# Changing a minibinder against shikimate kinase

The target was shikimate kinase from Negativicutes, an enzyme of the pathway that supplies bacteria with aromatic amino acids.

Target sequence: MRIAVVGVCASGKTTLVQGLKDAGFDAYNVAQEHSCIRAFWNKHRPDILVMIDATLPAIKKRRRVSWTEERLVVQHERLRDAREHADLYLQTDDLSAAEVLEMVVAFLREKGA

Starting binder, 66 residues: QTFLEWADEELRAERDKIIAGEKTRQSLFDLQDRILAKARSKGLRSLAPRIQLIFQKHFDAIKRAQ

This is the structural model for those sequences.
Amino acid sequence: MRIAVVGVCASGKTTLVQGLKDAGFDAYNVAQEHSCIRAFWNKHRPDILVMIDATLPAIKKRRRVSWTEERLVVQHERLRDAREHADLYLQTDDLSAAEVLEMVVAFLREKGA
Amino acid sequence: QTFLEWADEELRAERDKIIAGEKTRQSLFDLQDRILAKARSKGLRSLAPRIQLIFQKHFDAIKRAQ
């Protein structure tokens, strides 16, 4: 079972993917937020699509970088199709990395992964 | 009525409007953001995982209906 993970920059995708691999899942990151191809996430026909998200205030706290609302709007636009098709969508503003991993693992085990 | 019971009722009502074609799926995401913000303002940030599981339940129902 192949698990595609998408989300905006600084949403914690890399940490989540590594945690899922460590737990024995076939998970991989897809850079949909940087792609003009509407359904880039589906290029390799994943069995499960997980999307994680973050609001601008949370991103600014995590990276201490100058982000513009415009950059986030563009990334969200690029992720619109993925969001519509996500089997699980999580906004991570109020979730620790451990909580995100626990929620995704619980979801995947419900699906028989 | 607990916060989670209230959140479930709000998301259910919005779900029903979306299934009826009165609103788009975007409105469910917007509502979740408002509910999460309200939880933060009330000192209930720890409920965020459970709020999002409730959201997912209703989002799945929309996908099944459409």
């Amino acid at each position: 079972m192949r698990i595609a993970v998408v989300g905006v920059c600084a949403s914690g995708k890399t940490t989540l993917v590594q945690g899922l691999k460590d737990a024995g899942f076939d998970a991989y990151n897809v850079a949909q937020e940087h792609s003009c191809i509407r359904a880039f996430w589906n290029k390799h026909r994943p069995d499960i699509l997980v999307m994680i998200d973050a609001t601008l205030p949370a991103i600014k706290k995590r990276r201490r970088v100058s982000w513009t609302e415009e950059r986030l709007v563009v990334q969200h636009e690029r992720l619109r199709d993925a969001r519509e098709h996500a089997d699980l969508y999580l906004q991570t503003d109020d979730l620790s990395a451990a909580e995100v991993l626990e929620m995704v693992v619980a979801f995947l085990r419900e699906k028989g992964a | 009525q607990t916060f989670l019971e209230w959140a479930d009722e709000e998301l259910r009502a919005e779900r029903d409007k979306i299934i009826a074609g009165e609103k788009t799926r975007q409105s469910l995401f917007d509502l979740q953001d408002r509910i999460l913000a309200k939880a933060r303002s009330k000192g209930l940030r720890s409920l965020a995982p459970r709020i999002q599981l409730i959201f997912q339940k209703h989002f799945d129902a929309i996908k099944r209906a459409q």

The site centred on a target strand running from Leu88 to Gln91. Before it came a helix bearing Arg83 and Glu84 and a loop with Ala86 and Asp87. After it came a loop with Asp93, Asp94 and Leu95, then a helix bearing Glu99 and Met103.

The binder met this surface with its second and third helices. Each mutant was made from the best design so far, called the parent, and compared with it. All structures and binding effects here were computed, and confirming them would take experiments.

## Arg45Ala and Ala48Leu

Computed binding went down sharply with Arg45Ala and Ala48Leu, both in helix 3. Position 45 lost its packing against target Asp94, while Leu48 settled against that residue and binder Arg40 gained a hydrogen bond to target Gln91. A bulky hydrocarbon may have suited the charged aspartate poorly, but the changes were not separated.

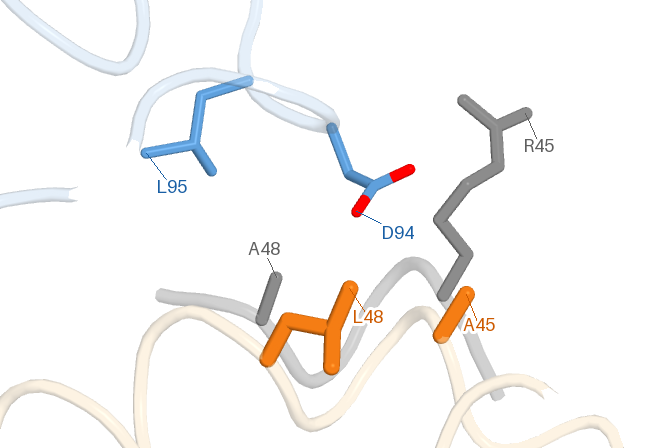
Arg45Ala and Ala48Leu beside Asp94 and Leu95, with old side chains gray, new ones orange and target residues blue. Only one of the repeated predictions is pictured each time, with dashes for its possible hydrogen bonds; the text follows the consensus of the predictions, so the two can differ.

## Arg45His and Ala48Leu

Pairing Arg45His with Ala48Leu also scored far below the parent. Histidine only grazed target Asp94, and Leu48 again pressed against it. The shared leucine was a plausible cause, although both mutants also lacked the arginine.

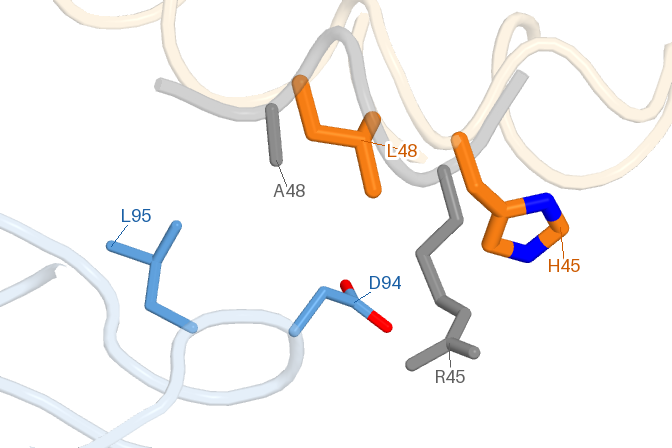
Arg45His and Ala48Leu beside target Asp94 and Leu95.

## Arg40Met and Arg45Met

Arg40Met with Arg45Met brought a large predicted loss. Both arginines had rested against target Asp94, with Arg40, in helix 2, forming a salt bridge. Methionine is long but uncharged, so losing that attraction may have mattered. The mutant could not be placed reliably on the target, leaving its contacts unknown.

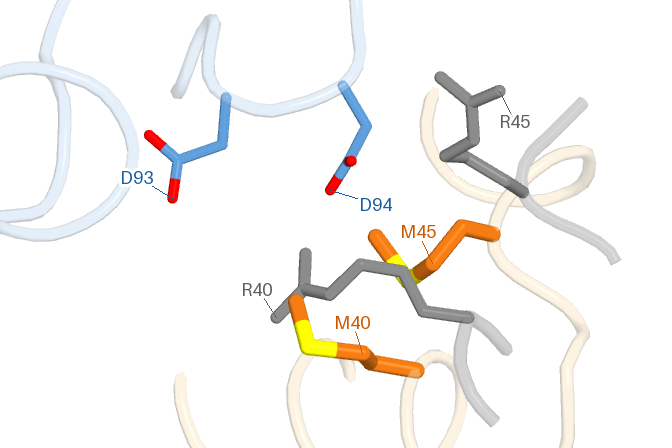
Arg40Met and Arg45Met near target Asp93 and Asp94.

## Glu9Gln and Gln32Leu

With Glu9Gln and Gln32Leu, computed binding went up. In helix 2, Gln32 had only brushed target Tyr89, whereas leucine packed against it, a natural match of hydrocarbon and aromatic ring. Binder Leu36 also came to rest on target Gln91, though binder Arg25 lost its salt bridge to target Glu84. Position 9, in helix 1, made no lasting contact in either form, so Leu32 was the likelier contributor, without being tested alone. This mutant became the parent.

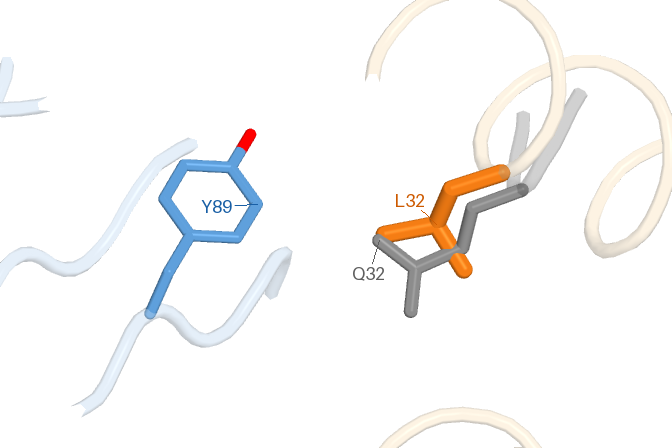
Gln32Leu beside target Tyr89.

## Gln52Tyr and Lys63Met

The mutant with Gln52Tyr and Lys63Met, both in helix 3, scored far below its parent. Tyr52 kept glutamine's contacts with target Leu90 and Gln91 and also reached Leu95 and Met103. However, Met63 gave up lysine's hydrogen bond to the backbone of target Ala86, binder Gln56 lost its bond to the backbone of target Tyr89, and binder Leu36 and Leu53 lost their packing. The ring may have won its contacts by displacing its neighbours.

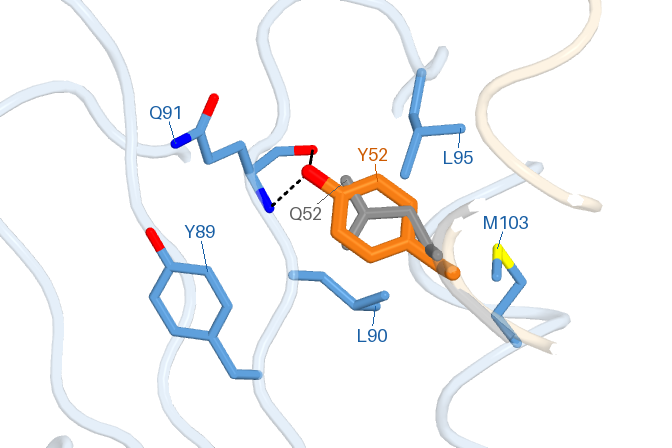
Gln52Tyr among target Tyr89, Leu90, Gln91, Leu95 and Met103.

## Arg25Asn and Gln52Trp

A large predicted loss followed Arg25Asn and Gln52Trp. In the parent, Arg25 in helix 2 and Gln52 had hydrogen-bonded to the target backbone at Glu84 and Gln91, respectively. No dependable model of the new complex emerged, so crowding by another large ring at position 52 remained an inference.

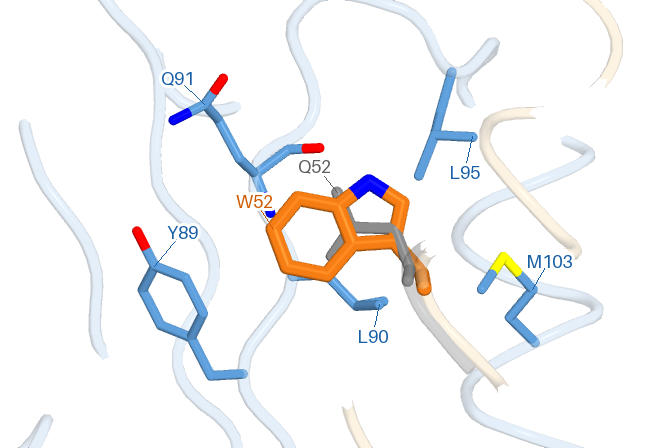
Gln52Trp near target Tyr89, Leu90, Gln91, Leu95 and Met103.

## Leu36Gln and Arg45Pro

Leu36Gln and Arg45Pro left computed binding about level. Gln36, in helix 2, merely skimmed target Gln91 where leucine had packed, while Pro45 still lay against target Asp94. Binder Gln52 traded packing on target Gln91 for Met103. These shifts may have been minor or offsetting, and the parent was kept.

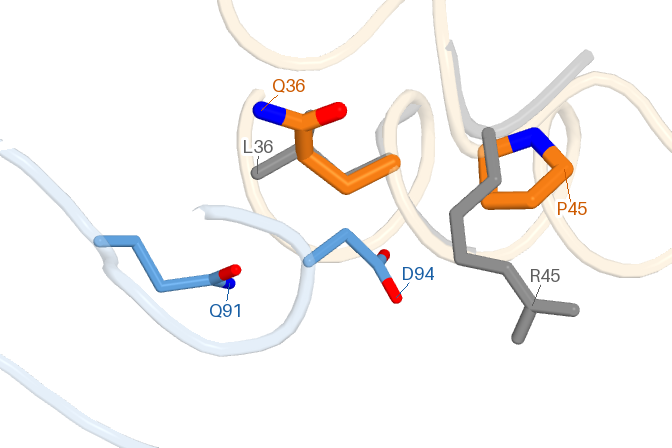
Leu36Gln and Arg45Pro beside target Gln91 and Asp94.

## Asp33Asn and Gln52Asn

Together, Asp33Asn and Gln52Asn gave a predicted gain. Asn33, in helix 2, kept the hydrogen bond to target Gln91 while shedding a negative charge, which may have helped at this acidic site. The shorter Asn52 stopped packing on Gln91 but still bonded to its backbone and lay against target Leu90. Binder Leu32 now reached Gln91 too, suggesting a closer fit. Neither change could be credited alone, and both passed into the new parent.

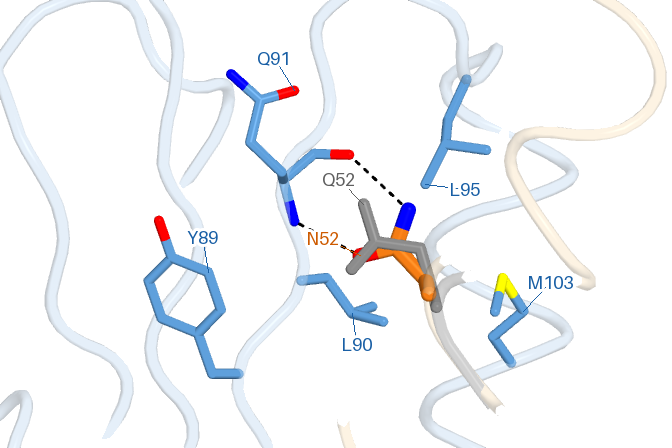
Gln52Asn among target Tyr89, Leu90, Gln91, Leu95 and Met103.

## Lys17Arg and Lys42Glu

Lys17Arg with Lys42Glu scored about the same as the parent and was not retained. Neither position, in helices 1 and 2 respectively, engaged the target steadily before or after, which probably explained why even a charge reversal was tolerated.

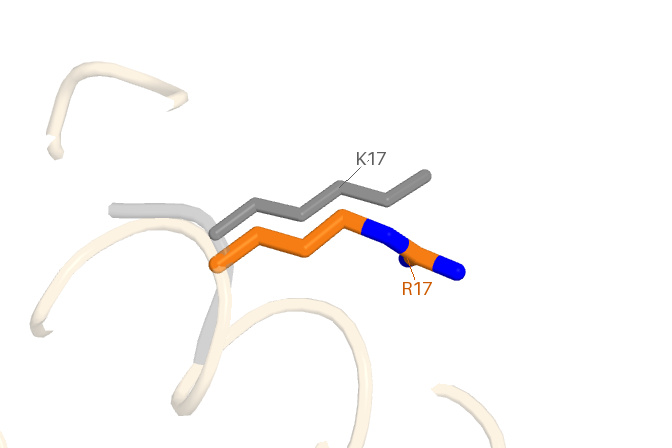
Lys17Arg, with no target residue near enough to draw.

## Leu32Trp and Pro49Val

Computed binding went down steeply with Leu32Trp and Pro49Val. Trp32 still touched target Tyr89 and Gln91, and Val49, in helix 3, added target Glu99 to proline's contacts with Leu95 and Met103. Yet binder Asn33 lost its hydrogen bond to Gln91, perhaps disturbed by the bulky tryptophan next door.

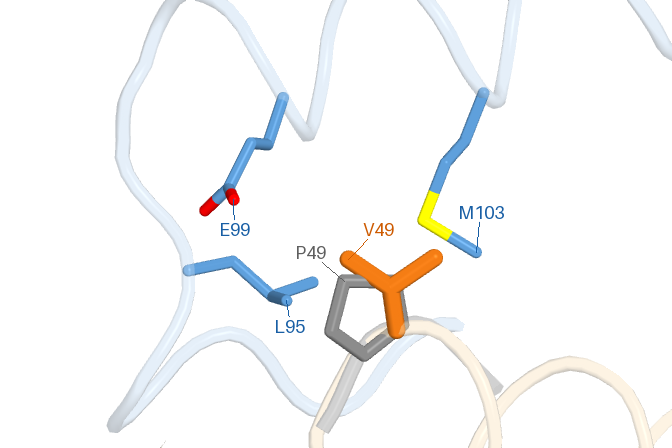
Pro49Val beside target Leu95, Glu99 and Met103.

## Ser46Lys and Pro49Ile

Ser46Lys and Pro49Ile produced no clear predicted gain or loss, so the parent stayed. Position 46, in helix 3, had no stable target contact either way. Ile49 reached target Leu95, Glu99 and Met103 just as valine had, which pointed to Trp32 as the likelier cause of the preceding loss.

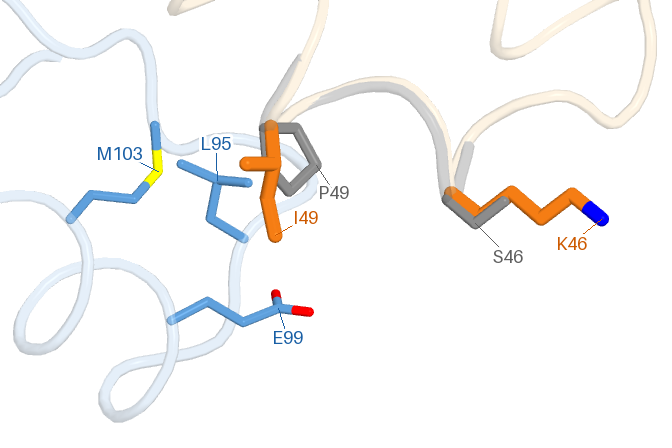
Ser46Lys and Pro49Ile with target Leu95, Glu99 and Met103.

## Gln1Met and Arg50Ala

The mutant carrying Gln1Met and Arg50Ala scored level with the parent and was set aside. Neither the loop at position 1 nor position 50 in helix 3 held on to the target, with the old side chains or the new.

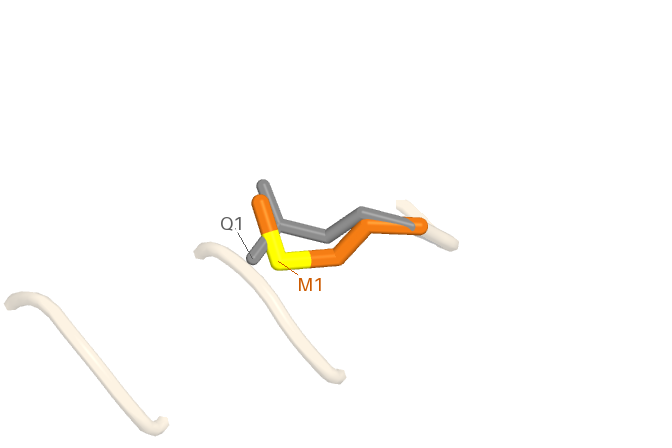
Gln1Met, with no target residue close enough to show.

## Arg45Ser and Arg50Ala

After Arg45Ser and Arg50Ala, computed binding hardly moved, and the parent stood. In this parent Arg45 formed a salt bridge with target Asp94, and serine kept only the packing. Position 50 remained uninvolved. The bridge seemed dispensable, perhaps because binder Arg40 still paired with the same aspartate.

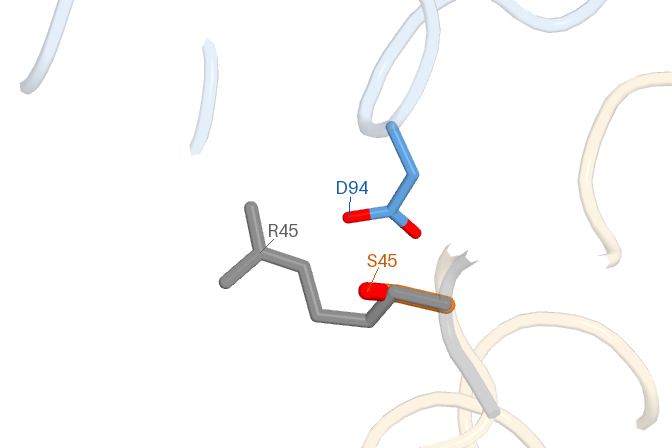
Arg45Ser beside target Asp94.

## Gln56Val and Phe59Glu

Gln56Val and Phe59Glu, both in helix 3, caused a large predicted loss. Valine still packed on target Leu88, but its side chain could not replace glutamine's hydrogen bonds to the backbone of Asp87 and Tyr89. Glu59 lost phenylalanine's packing on target Glu84 and brought a negative charge toward an acidic patch. Either change could have been costly.

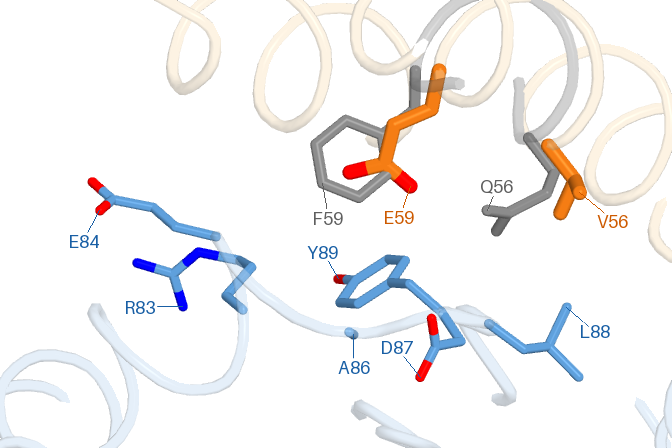
Gln56Val and Phe59Glu near target Arg83, Glu84 and Ala86 through Tyr89.

## Arg50Ala and Asp60Asn

Arg50Ala with Asp60Asn scored much like the parent, which was retained. Position 50 again lacked a steady contact, and position 60, in helix 3, only grazed target Asp87 in either form. The two aspartates may have been too loosely apposed for removing a charge to help.

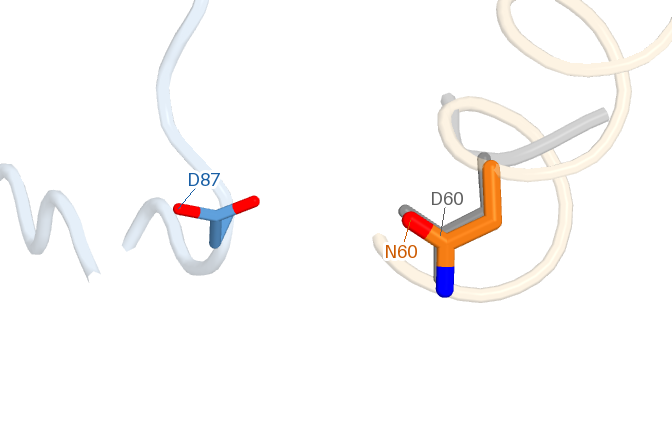
Asp60Asn beside target Asp87.

## Arg45Tyr and Gln56Trp

Arg45Tyr and Gln56Trp sent computed binding far down. Tyr45 lost the salt bridge and scarcely met target Asp94. Trp56 spread across target Ala86 through Tyr89, keeping the backbone hydrogen bond to Asp87 but not to Tyr89. Binder Arg25 and Phe59 both let go of target Glu84, suggesting that the large ring unsettled that end of the interface.

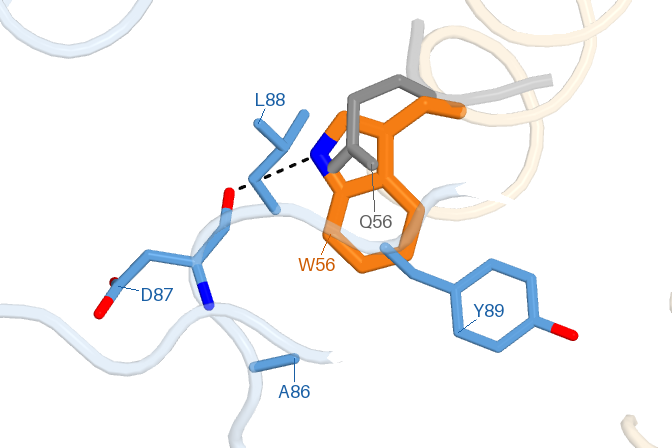
Gln56Trp beside target Ala86, Asp87, Leu88 and Tyr89.

## Gln1Met and Arg45Ser

Combining Gln1Met and Arg45Ser left computed binding essentially unchanged, and neither was adopted. Met1 found no lasting partner, while Ser45 again rested on target Asp94 without arginine's salt bridge.

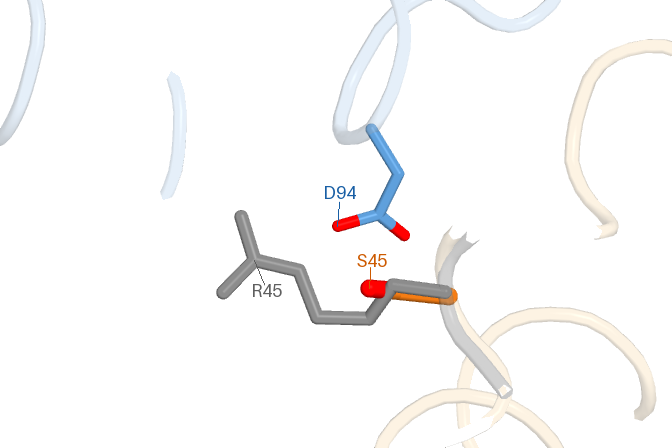
Arg45Ser next to target Asp94.

## Arg25Glu and Leu36Phe

The Arg25Glu and Leu36Phe mutant scored on a par with the parent and did not replace it. Glu25 lost the backbone hydrogen bond to target Glu84 and put a like charge near it, while Phe36 packed on target Gln91 as leucine had. Binder Leu32 and Phe59 also lost packing, though Ala48 gained some on target Leu95. The contacts did not explain why this cost so little.

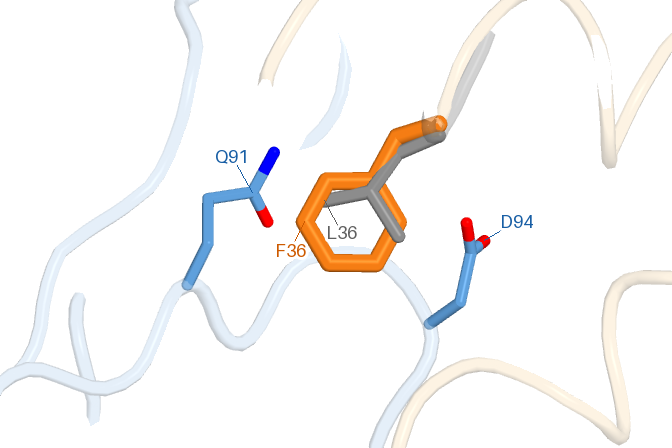
Leu36Phe beside target Gln91 and Asp94.

## Arg45Ala and Pro49Ala

Neither a predicted gain nor a loss came from Arg45Ala and Pro49Ala, and the parent remained. Ala45 touched target Asp94 without a salt bridge. Ala49 kept target Met103 but lost Leu95, which binder Ala48 picked up. Tolerance of Ala45 here cast further suspicion on Leu48 in the earlier losses, although the parent had differed.

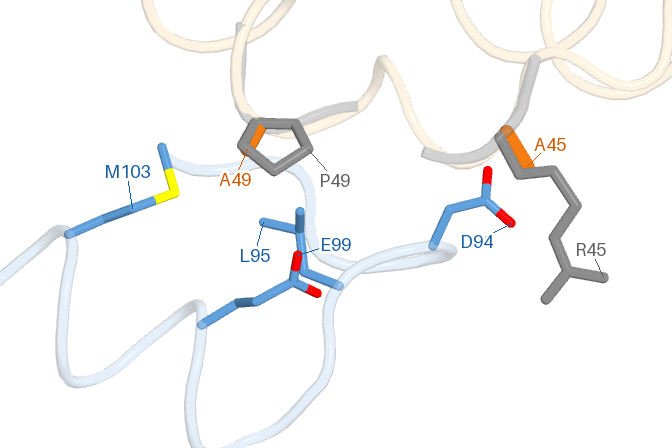
Arg45Ala and Pro49Ala near target Asp94, Leu95, Glu99 and Met103.

## Glu9Gln, Gln32Leu, Asp33Asn and Gln52Asn together

The best design carried Glu9Gln, Gln32Leu, Asp33Asn and Gln52Asn. It scored far above the starting binder, and its interface was predicted with confidence.

Final sequence: QTFLEWADQELRAERDKIIAGEKTRQSLFDLLNRILAKARSKGLRSLAPRINLIFQKHFDAIKRAQ

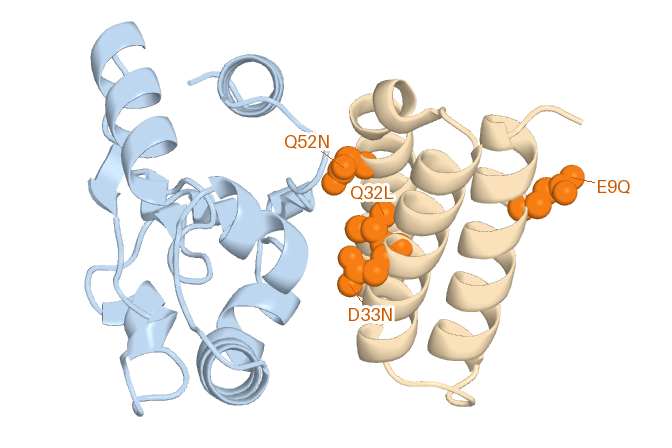
The whole final complex, with the target pale blue, the binder pale orange and side chains that differ from the start as orange spheres.

## What the predictions favored

The predictions favored a binder that lined the target strand with modestly sized amides: Asn33 bonding to target Gln91, Asn52 to its backbone, and Gln56 to the backbone of target Asp87 and Tyr89. Nonpolar side chains surrounded these bonds, with binder Phe29, Leu32 and Phe55 on target Tyr89, and binder Pro49 and Leu53 on target Met103.

At the edges, the favored design kept a positive Arg40 against target Asp94, Phe59 on target Glu84, and Lys63 bonded to the backbone of target Ala86. Binder positions 25, 36, 45 and 49 each accepted some replacements, and mutants changed only outside the interface made little difference.

The changes to avoid appeared to be large aromatic rings at binder positions 32, 52 and 56, leucine at 48, glutamate at 59, and removal of Arg40 or Lys63. Each came with a second change, so its individual cost remained an inference. Overall, computed binding favored compact side chains that preserved the hydrogen bonds along the strand over bulkier ones that touched more of the target.